The target is the LexA repressor from Bacillota: MRIEDYIREYRAAKQLTQQEVADACGLSKGYISMLENGRNPKTGQPIVPSLTSLKQIAAGTGIDLNDLLAAIDGDQEVSLEDSRMNDILSLPGIEPPPRWVKKPLLGSIACGVPILAQENIEDYILVPENIHCDFLLRCKGDSMINARILDGDIVMIRHQEDVENGEIAAVRIDGEVTLKRVYKHPGMVQLMPENPVYPPMIYNNGNCSEISIVGKAIAFLSLVR

The starting minibinder is: MSKRYRPTKRVKIKEESNPRFAVANSALLVQNAPPELIDAIKEILKRFESDGDVDRHLLEHEIIGKDGRRRRAREEITVFEEDGNLWAVIRRI

This is the structural model for those sequences.
Amino acid sequence: MRIEDYIREYRAAKQLTQQEVADACGLSKGYISMLENGRNPKTGQPIVPSLTSLKQIAAGTGIDLNDLLAAIDGDQEVSLEDSRMNDILSLPGIEPPPRWVKKPLLGSIACGVPILAQENIEDYILVPENIHCDFLLRCKGDSMINARILDGDIVMIRHQEDVENGEIAAVRIDGEVTLKRVYKHPGMVQLMPENPVYPPMIYNNGNCSEISIVGKAIAFLSLVR
Amino acid sequence: MSKRYRPTKRVKIKEESNPRFAVANSALLVQNAPPELIDAIKEILKRFESDGDVDRHLLEHEIIGKDGRRRRAREEITVFEEDGNLWAVIRRI
């Protein structure tokens, strides 16, 4: 559908005036009217919605921007003018951001159940599609600080039962999941925190601890303060 | 600076690229970056003043390639605020 059809159908379904939709979107009524009509009444020129306006419309009508963009016909032109993001994305060597997908944030990984069982899932978070992770973990504590993975960071995990030496993995130890660098040697596994305050953990055939690799950490989201 | 986005088409800016892309809401997405680069980028982002201007930074650092050779790498970091969200676009040049 075109943007004018979306707005018109939304207003009809919700029984709203153009002013009420404009207020909800943080746009002027005149702009909403021009979008619905498809042209500037003074110039007769077609109206090309800006990406900024589409963000505001998605937010004001209660849908995700990506869902709005997926619903709009391929013939619908979108202007990238008047956006700082648009200016930056026009630079040589910059690729547009990929589609965003929801991935489960796990609060726990219970033994004996599938990793993505509902009892393990705390929330869903949007991540870029091209990261190719299976689930997310929140980093707890400061054991990975030298890798710059801080308390509260969201870590993107690809589910796999093994990692290469020196890679950061989500490791289950006696029912608890933690992040460690993994080093495998003949007859032993060494789990290294990225913080010298904590000692290495060493496991061999004589240990009673149950250890399993749940996945590889491939990216993380970190707050900037 | 008019660039049109069509929702059913991908926009190709360049075939070969080294961008590292920051996500909105004051969160930095990190993939395959050395700790020194992460530290530098976070310092730039922390010092950003939201006065409506776009800040550009050139960061130079050394990387060791797979062949063991040392190469100078340069990152262009462009920081701005839009709709209350901090954005950073990172491009290796």

All structures and outcomes here are computed predictions, untested by experiment.

Does the V11M/D39W mutant retain less predicted affinity than its parent, the starting binder? Yes, it retains less, and cannot be placed reliably on the target. Binder V11 has no steady contact, whereas D39 forms a salt bridge with target R148. Losing that charge pair is the likelier cause, though neither substitution is tested alone.

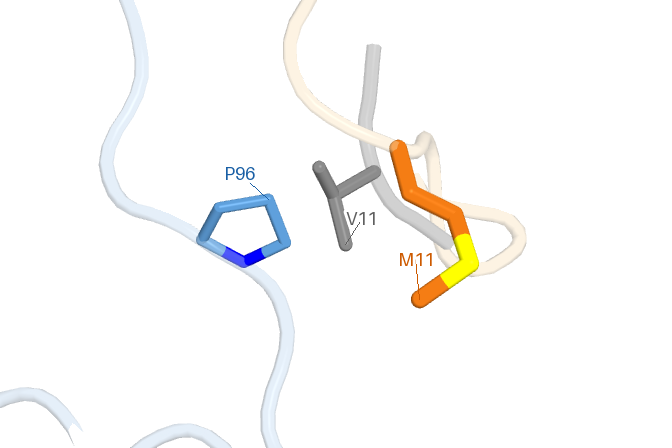
V11M is overlaid on the parent's pose near target P96, with the old side chain gray, the new one orange and the target blue. Dashes in these pictures mark polar contacts in a single prediction; a bond that most other predictions lack is treated as absent in the text.

Would you expect R4E to help this binder engage the target? No, it is predicted to hinder engagement, leaving the binding mode uncertain. The substitution reverses a charge in a binder loop, but R4 has no lasting target partner, so the contacts do not explain the loss.

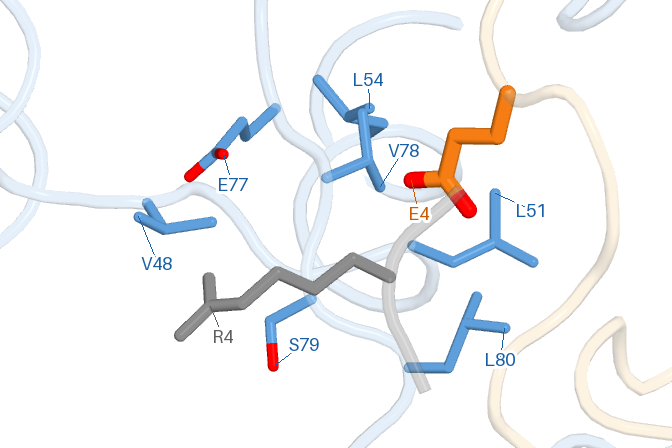
R4E is overlaid on the parent's pose near target V48, E77 and S79.

Can the K3L/S26Y mutant out-bind the parent? No, it falls short in the model, with no clear docking position. Binder K3 makes no steady contact, while S26 shares a backbone hydrogen bond with target V224. A bulky tyrosine might crowd that pairing, but K3L could also contribute.

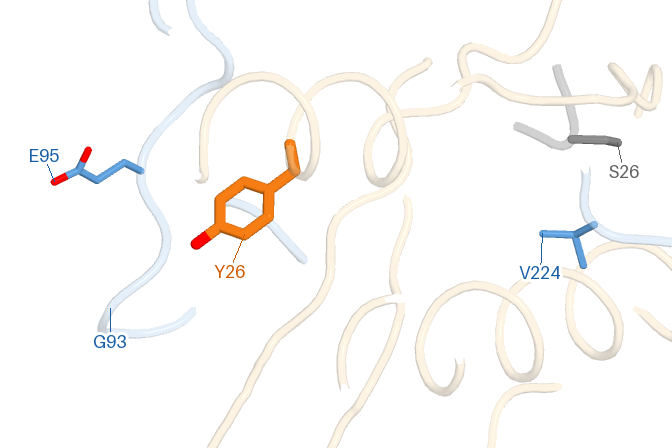
S26Y is overlaid on the parent's pose near target G93, E95 and V224.

Should V30L be considered a gain-of-binding mutant? No, it loses predicted binding, and its placement becomes unreliable. Binder V30, in strand 3, pairs its backbone with target F220 and rests against that residue. Valine's compact, beta-branched side chain favors strands and may fit better than the longer leucine.

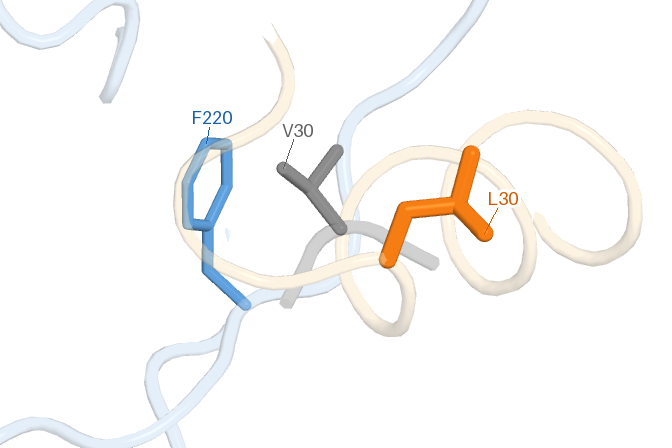
V30L is overlaid on the parent's pose beside target F220.

Which better describes P35Q: a stronger binder than the parent, or a weaker one? A weaker one, by prediction, with no well-defined complex. Binder P35, in helix 1, lies against target R148, and flexible glutamine may replace its rigid ring poorly.

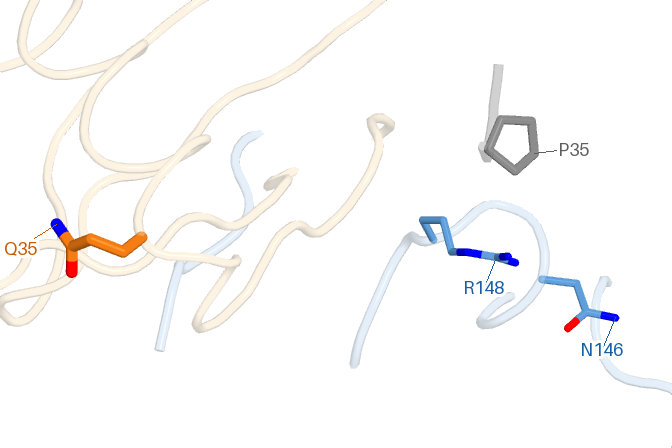
P35Q is overlaid on the parent's pose near target N146 and R148.

Would A22F/L29M be a stronger or a weaker candidate for binding? Stronger, the model suggests, and it becomes the parent. Binder F22 reaches target P98, where alanine has no steady contact, while M29 keeps leucine's nonpolar partners, target P128, I131, M156 and L221. The pose shifts, bringing binder A27 against target L221 and binder L28 against target V224. Aromatic packing against proline plausibly helps, but the two substitutions cannot be credited separately.

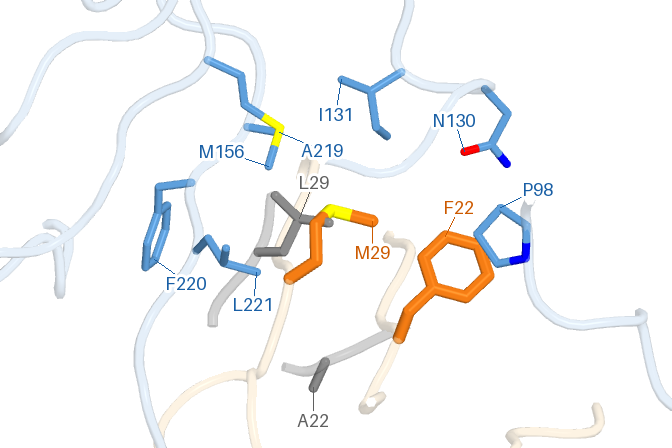
A22F and L29M are shown with target P98, I131, M156 and L221.

Does S26G retain less affinity than this parent? Yes, far less is predicted. Glycine keeps the backbone hydrogen bond to target V224 but loses serine's contact with target R225. Binder F22 picks up target P97, yet binder A27, L28 and M29 all lose packing. Glycine's flexibility may loosen the entry into strand 3.

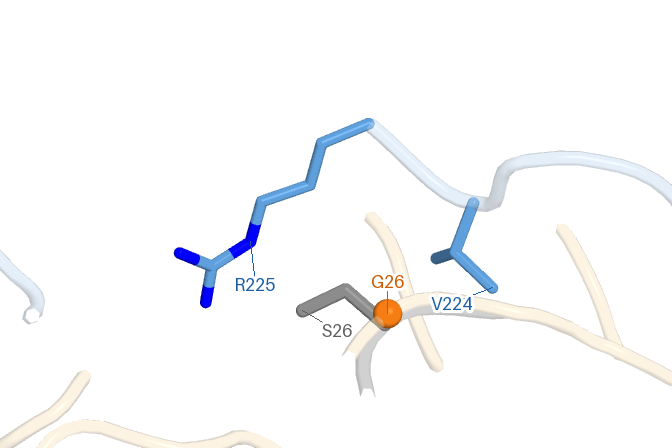
S26G is shown with target V224 and R225.

Would you expect K42R to help the binder engage? Yes, it is predicted to help, and it is carried forward. In the parent, lysine only grazes target R148, L150 and S222. Arginine forms a salt bridge with target D153, hydrogen-bonds to target S222 and the R148 backbone, and lies against L150. Its broad guanidinium group can serve several polar partners at once, which apparently outweighs contacts lost at binder V89 and R91.

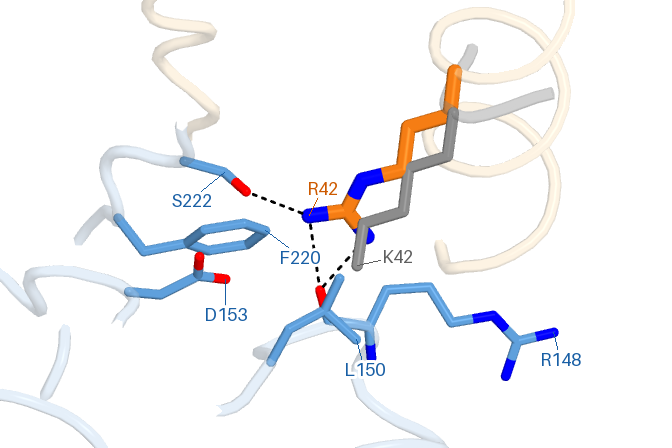
K42R is shown with target R148, L150, D153 and S222.

Can R91F out-bind the new parent? No, its modelled binding falls far short. Binder R91 lies along target G93 and I94, whereas phenylalanine keeps only I94. The pose shifts: binder F22 trades target P128 for P97, and binder F80 leaves target R84. A rigid ring may follow this surface less well than a long, flexible chain.

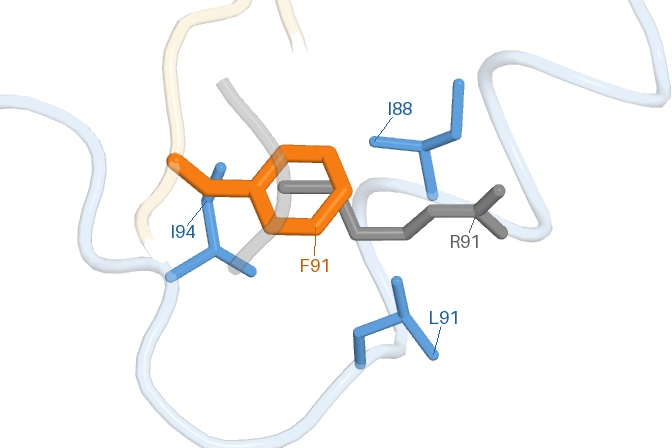
R91F is shown near target I88, L91 and I94, with the parent overlaid on the mutant's pose.

Should T78I be considered a gain-of-binding mutant? Yes, the predicted gain is large, and it becomes the parent. Binder T78, in strand 5, has no steady contact at this stage, but isoleucine meets target I88. It keeps threonine's beta branching while replacing the hydroxyl with hydrocarbon, which probably suits this nonpolar spot on a target helix. Elsewhere, binder N25, A27 and L28 gain packing with target N40, P41 and S222, respectively.

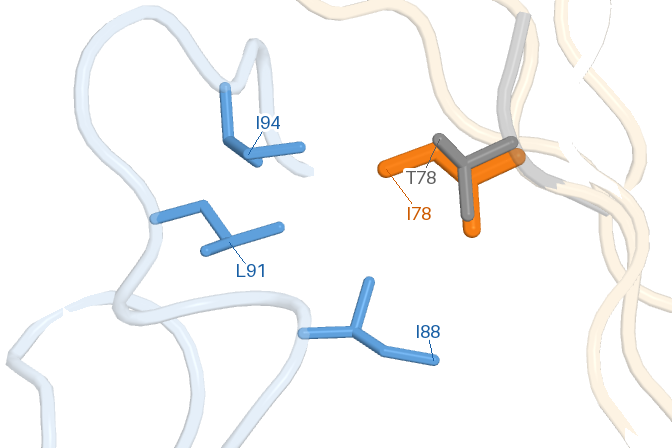
T78I is shown with target I88, L91 and I94.

Is Q31F better described as a stronger binder than the parent, or a weaker one? A far weaker one, as modelled. Phenylalanine keeps glutamine's partners, target I131 and A219, and adds I218, but the packing just gained by binder N25, A27 and L28 disappears. Extra bulk at one end of strand 3 may unseat the other.

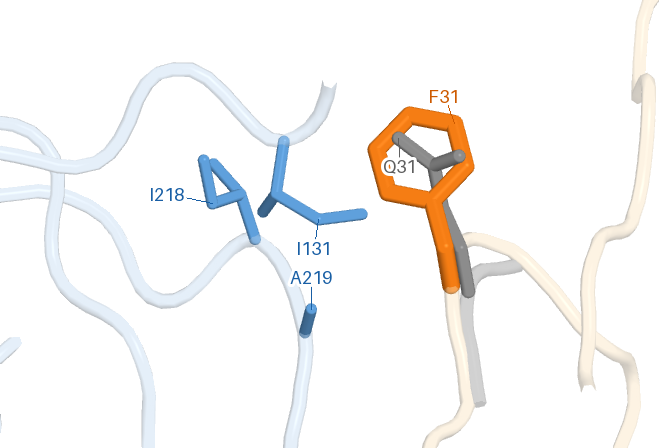
Q31F is shown with target I131, I218 and A219.

Would L86E be a stronger or a weaker candidate? Far weaker in the prediction, with no dependable placement. Binder L86, in strand 6, rests against target R225. Glutamate might seem a natural partner for arginine, but nonpolar packing, at the interface or within the binder, may matter more here.

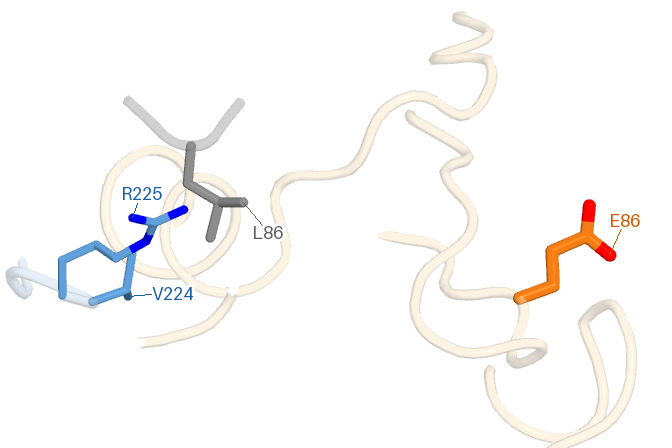
L86E is overlaid on the parent's pose near target V224 and R225.

Does F22I/D53I retain less affinity than the parent? No, its predicted affinity is about the same, and the parent stays. Binder I22 keeps target P98 and P128 but loses W100, while binder position 53 only brushes target R84 either way. Other contacts come and go, so new packing of binder V89 against target I88 and I94 may offset the losses.

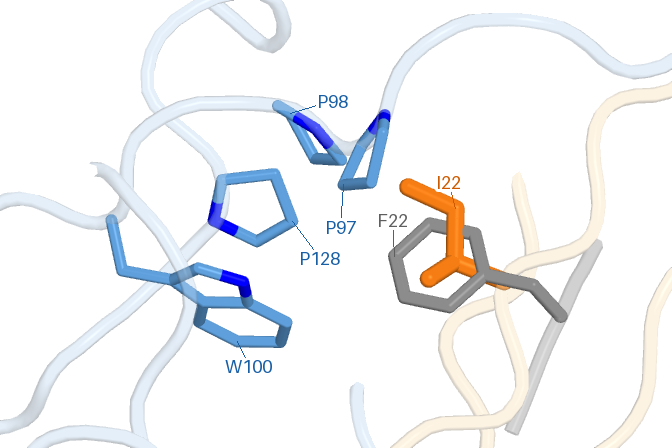
F22I is shown with target P97, P98, W100 and P128.

Would you expect D39L/R42K to help engagement? No, the model has it hindering engagement greatly. Binder L39 still touches target R148 but cannot pair with its charge, and binder K42 gives up arginine's hydrogen bonds and its bridge to target D153. The earlier lysine-to-arginine result suggests that the reversal is costly, while the share due to D39L is unresolved.

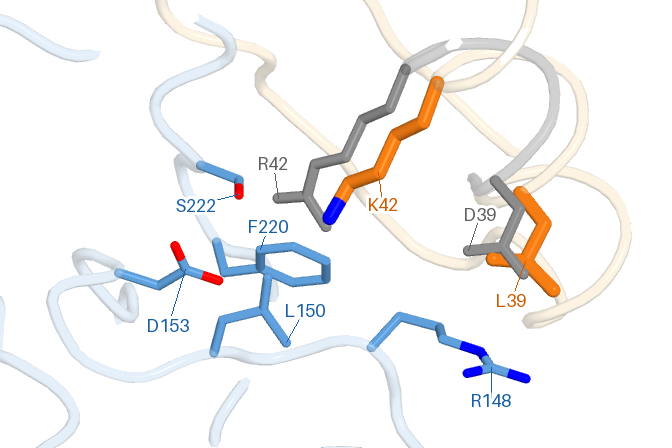
D39L and R42K are shown with target R148, L150, D153 and S222.

Can F22Y/V30K out-bind the parent? No, it is predicted to fall far short, and no convincing complex forms. Tyrosine adds a hydroxyl where binder F22 meets target P98, W100 and P128, and lysine puts a charge where binder V30 meets target F220. Either could disturb nonpolar packing, though V30L already suggests that position 30 is sensitive.

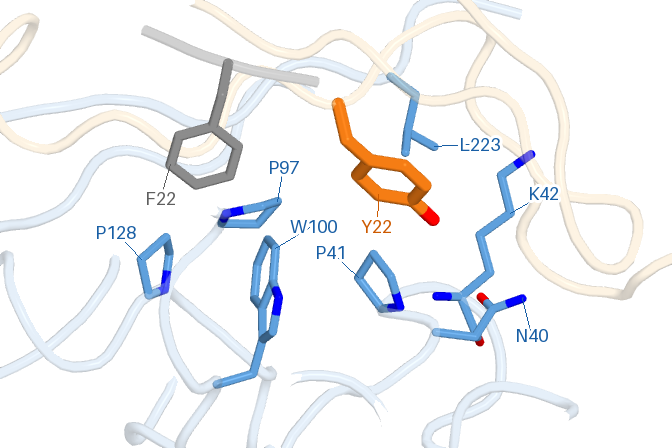
F22Y is overlaid on the parent's pose near target P97, W100 and P128.

Should R42K/L45S count as a gain-of-binding mutant? No, the computed loss is large. Of arginine's contacts, binder K42 keeps only the hydrogen bond to target S222. Binder S45 still touches target V224 but offers less nonpolar surface than leucine. Both may weaken the hold of helix 1, despite new contacts at binder E81, E82 and W87.

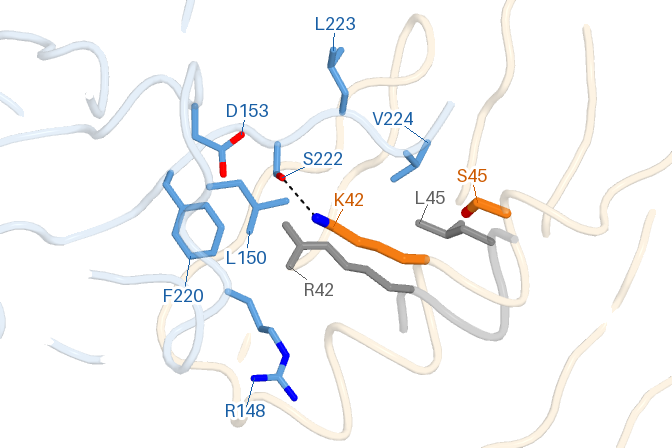
R42K and L45S are shown with target D153, S222 and V224.

Which better describes L45E: stronger than the parent, or weaker? Far weaker, by prediction, with its position on the target unresolved. Binder L45 makes a hydrophobic contact with target V224, and burying a carboxylate there would probably be costly.

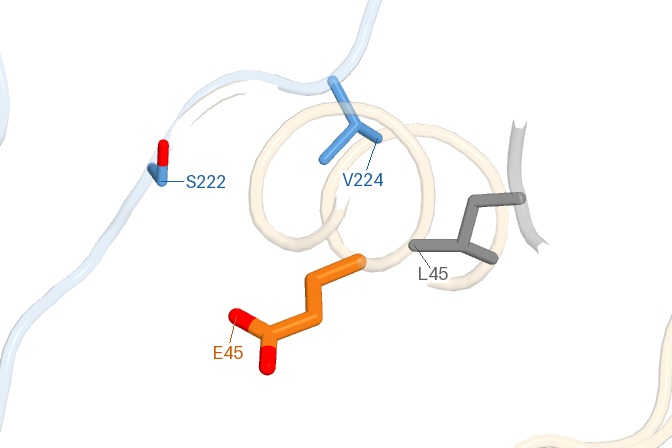
L45E is overlaid on the parent's pose near target S222 and V224.

The best design overall carries A22F, L29M, K42R and T78I, and is predicted to bind far better than the start, with a confidently modelled interface. Its sequence is: MSKRYRPTKRVKIKEESNPRFFVANSALMVQNAPPELIDAIREILKRFESDGDVDRHLLEHEIIGKDGRRRRAREEIIVFEEDGNLWAVIRRI

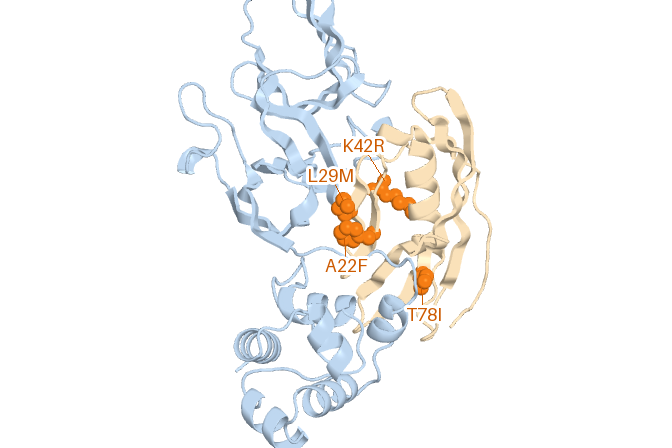
The final complex shows the target in pale blue, the binder in pale orange and the substituted side chains as orange spheres.

The predictions favor a binder whose S26, L28 and V30 pair backbones with target V224, S222 and F220. Around this pairing they favor nonpolar side chains: methionine or perhaps leucine at 29 against target I131 and L221, phenylalanine or perhaps isoleucine at 22 against target P98, leucine at 45 against target V224, and especially isoleucine at 78 against target I88. The preferred polar anchor is arginine at 42 facing target D153, with binder P35 and D39 beside target R148.

They disfavor glutamate at binder positions 4, 45 and 86, glycine at 26, glutamine at 35, longer side chains at 30, and phenylalanine in place of Q31 or R91. Added bulk appears useful only where it reaches the target without unseating contacts elsewhere.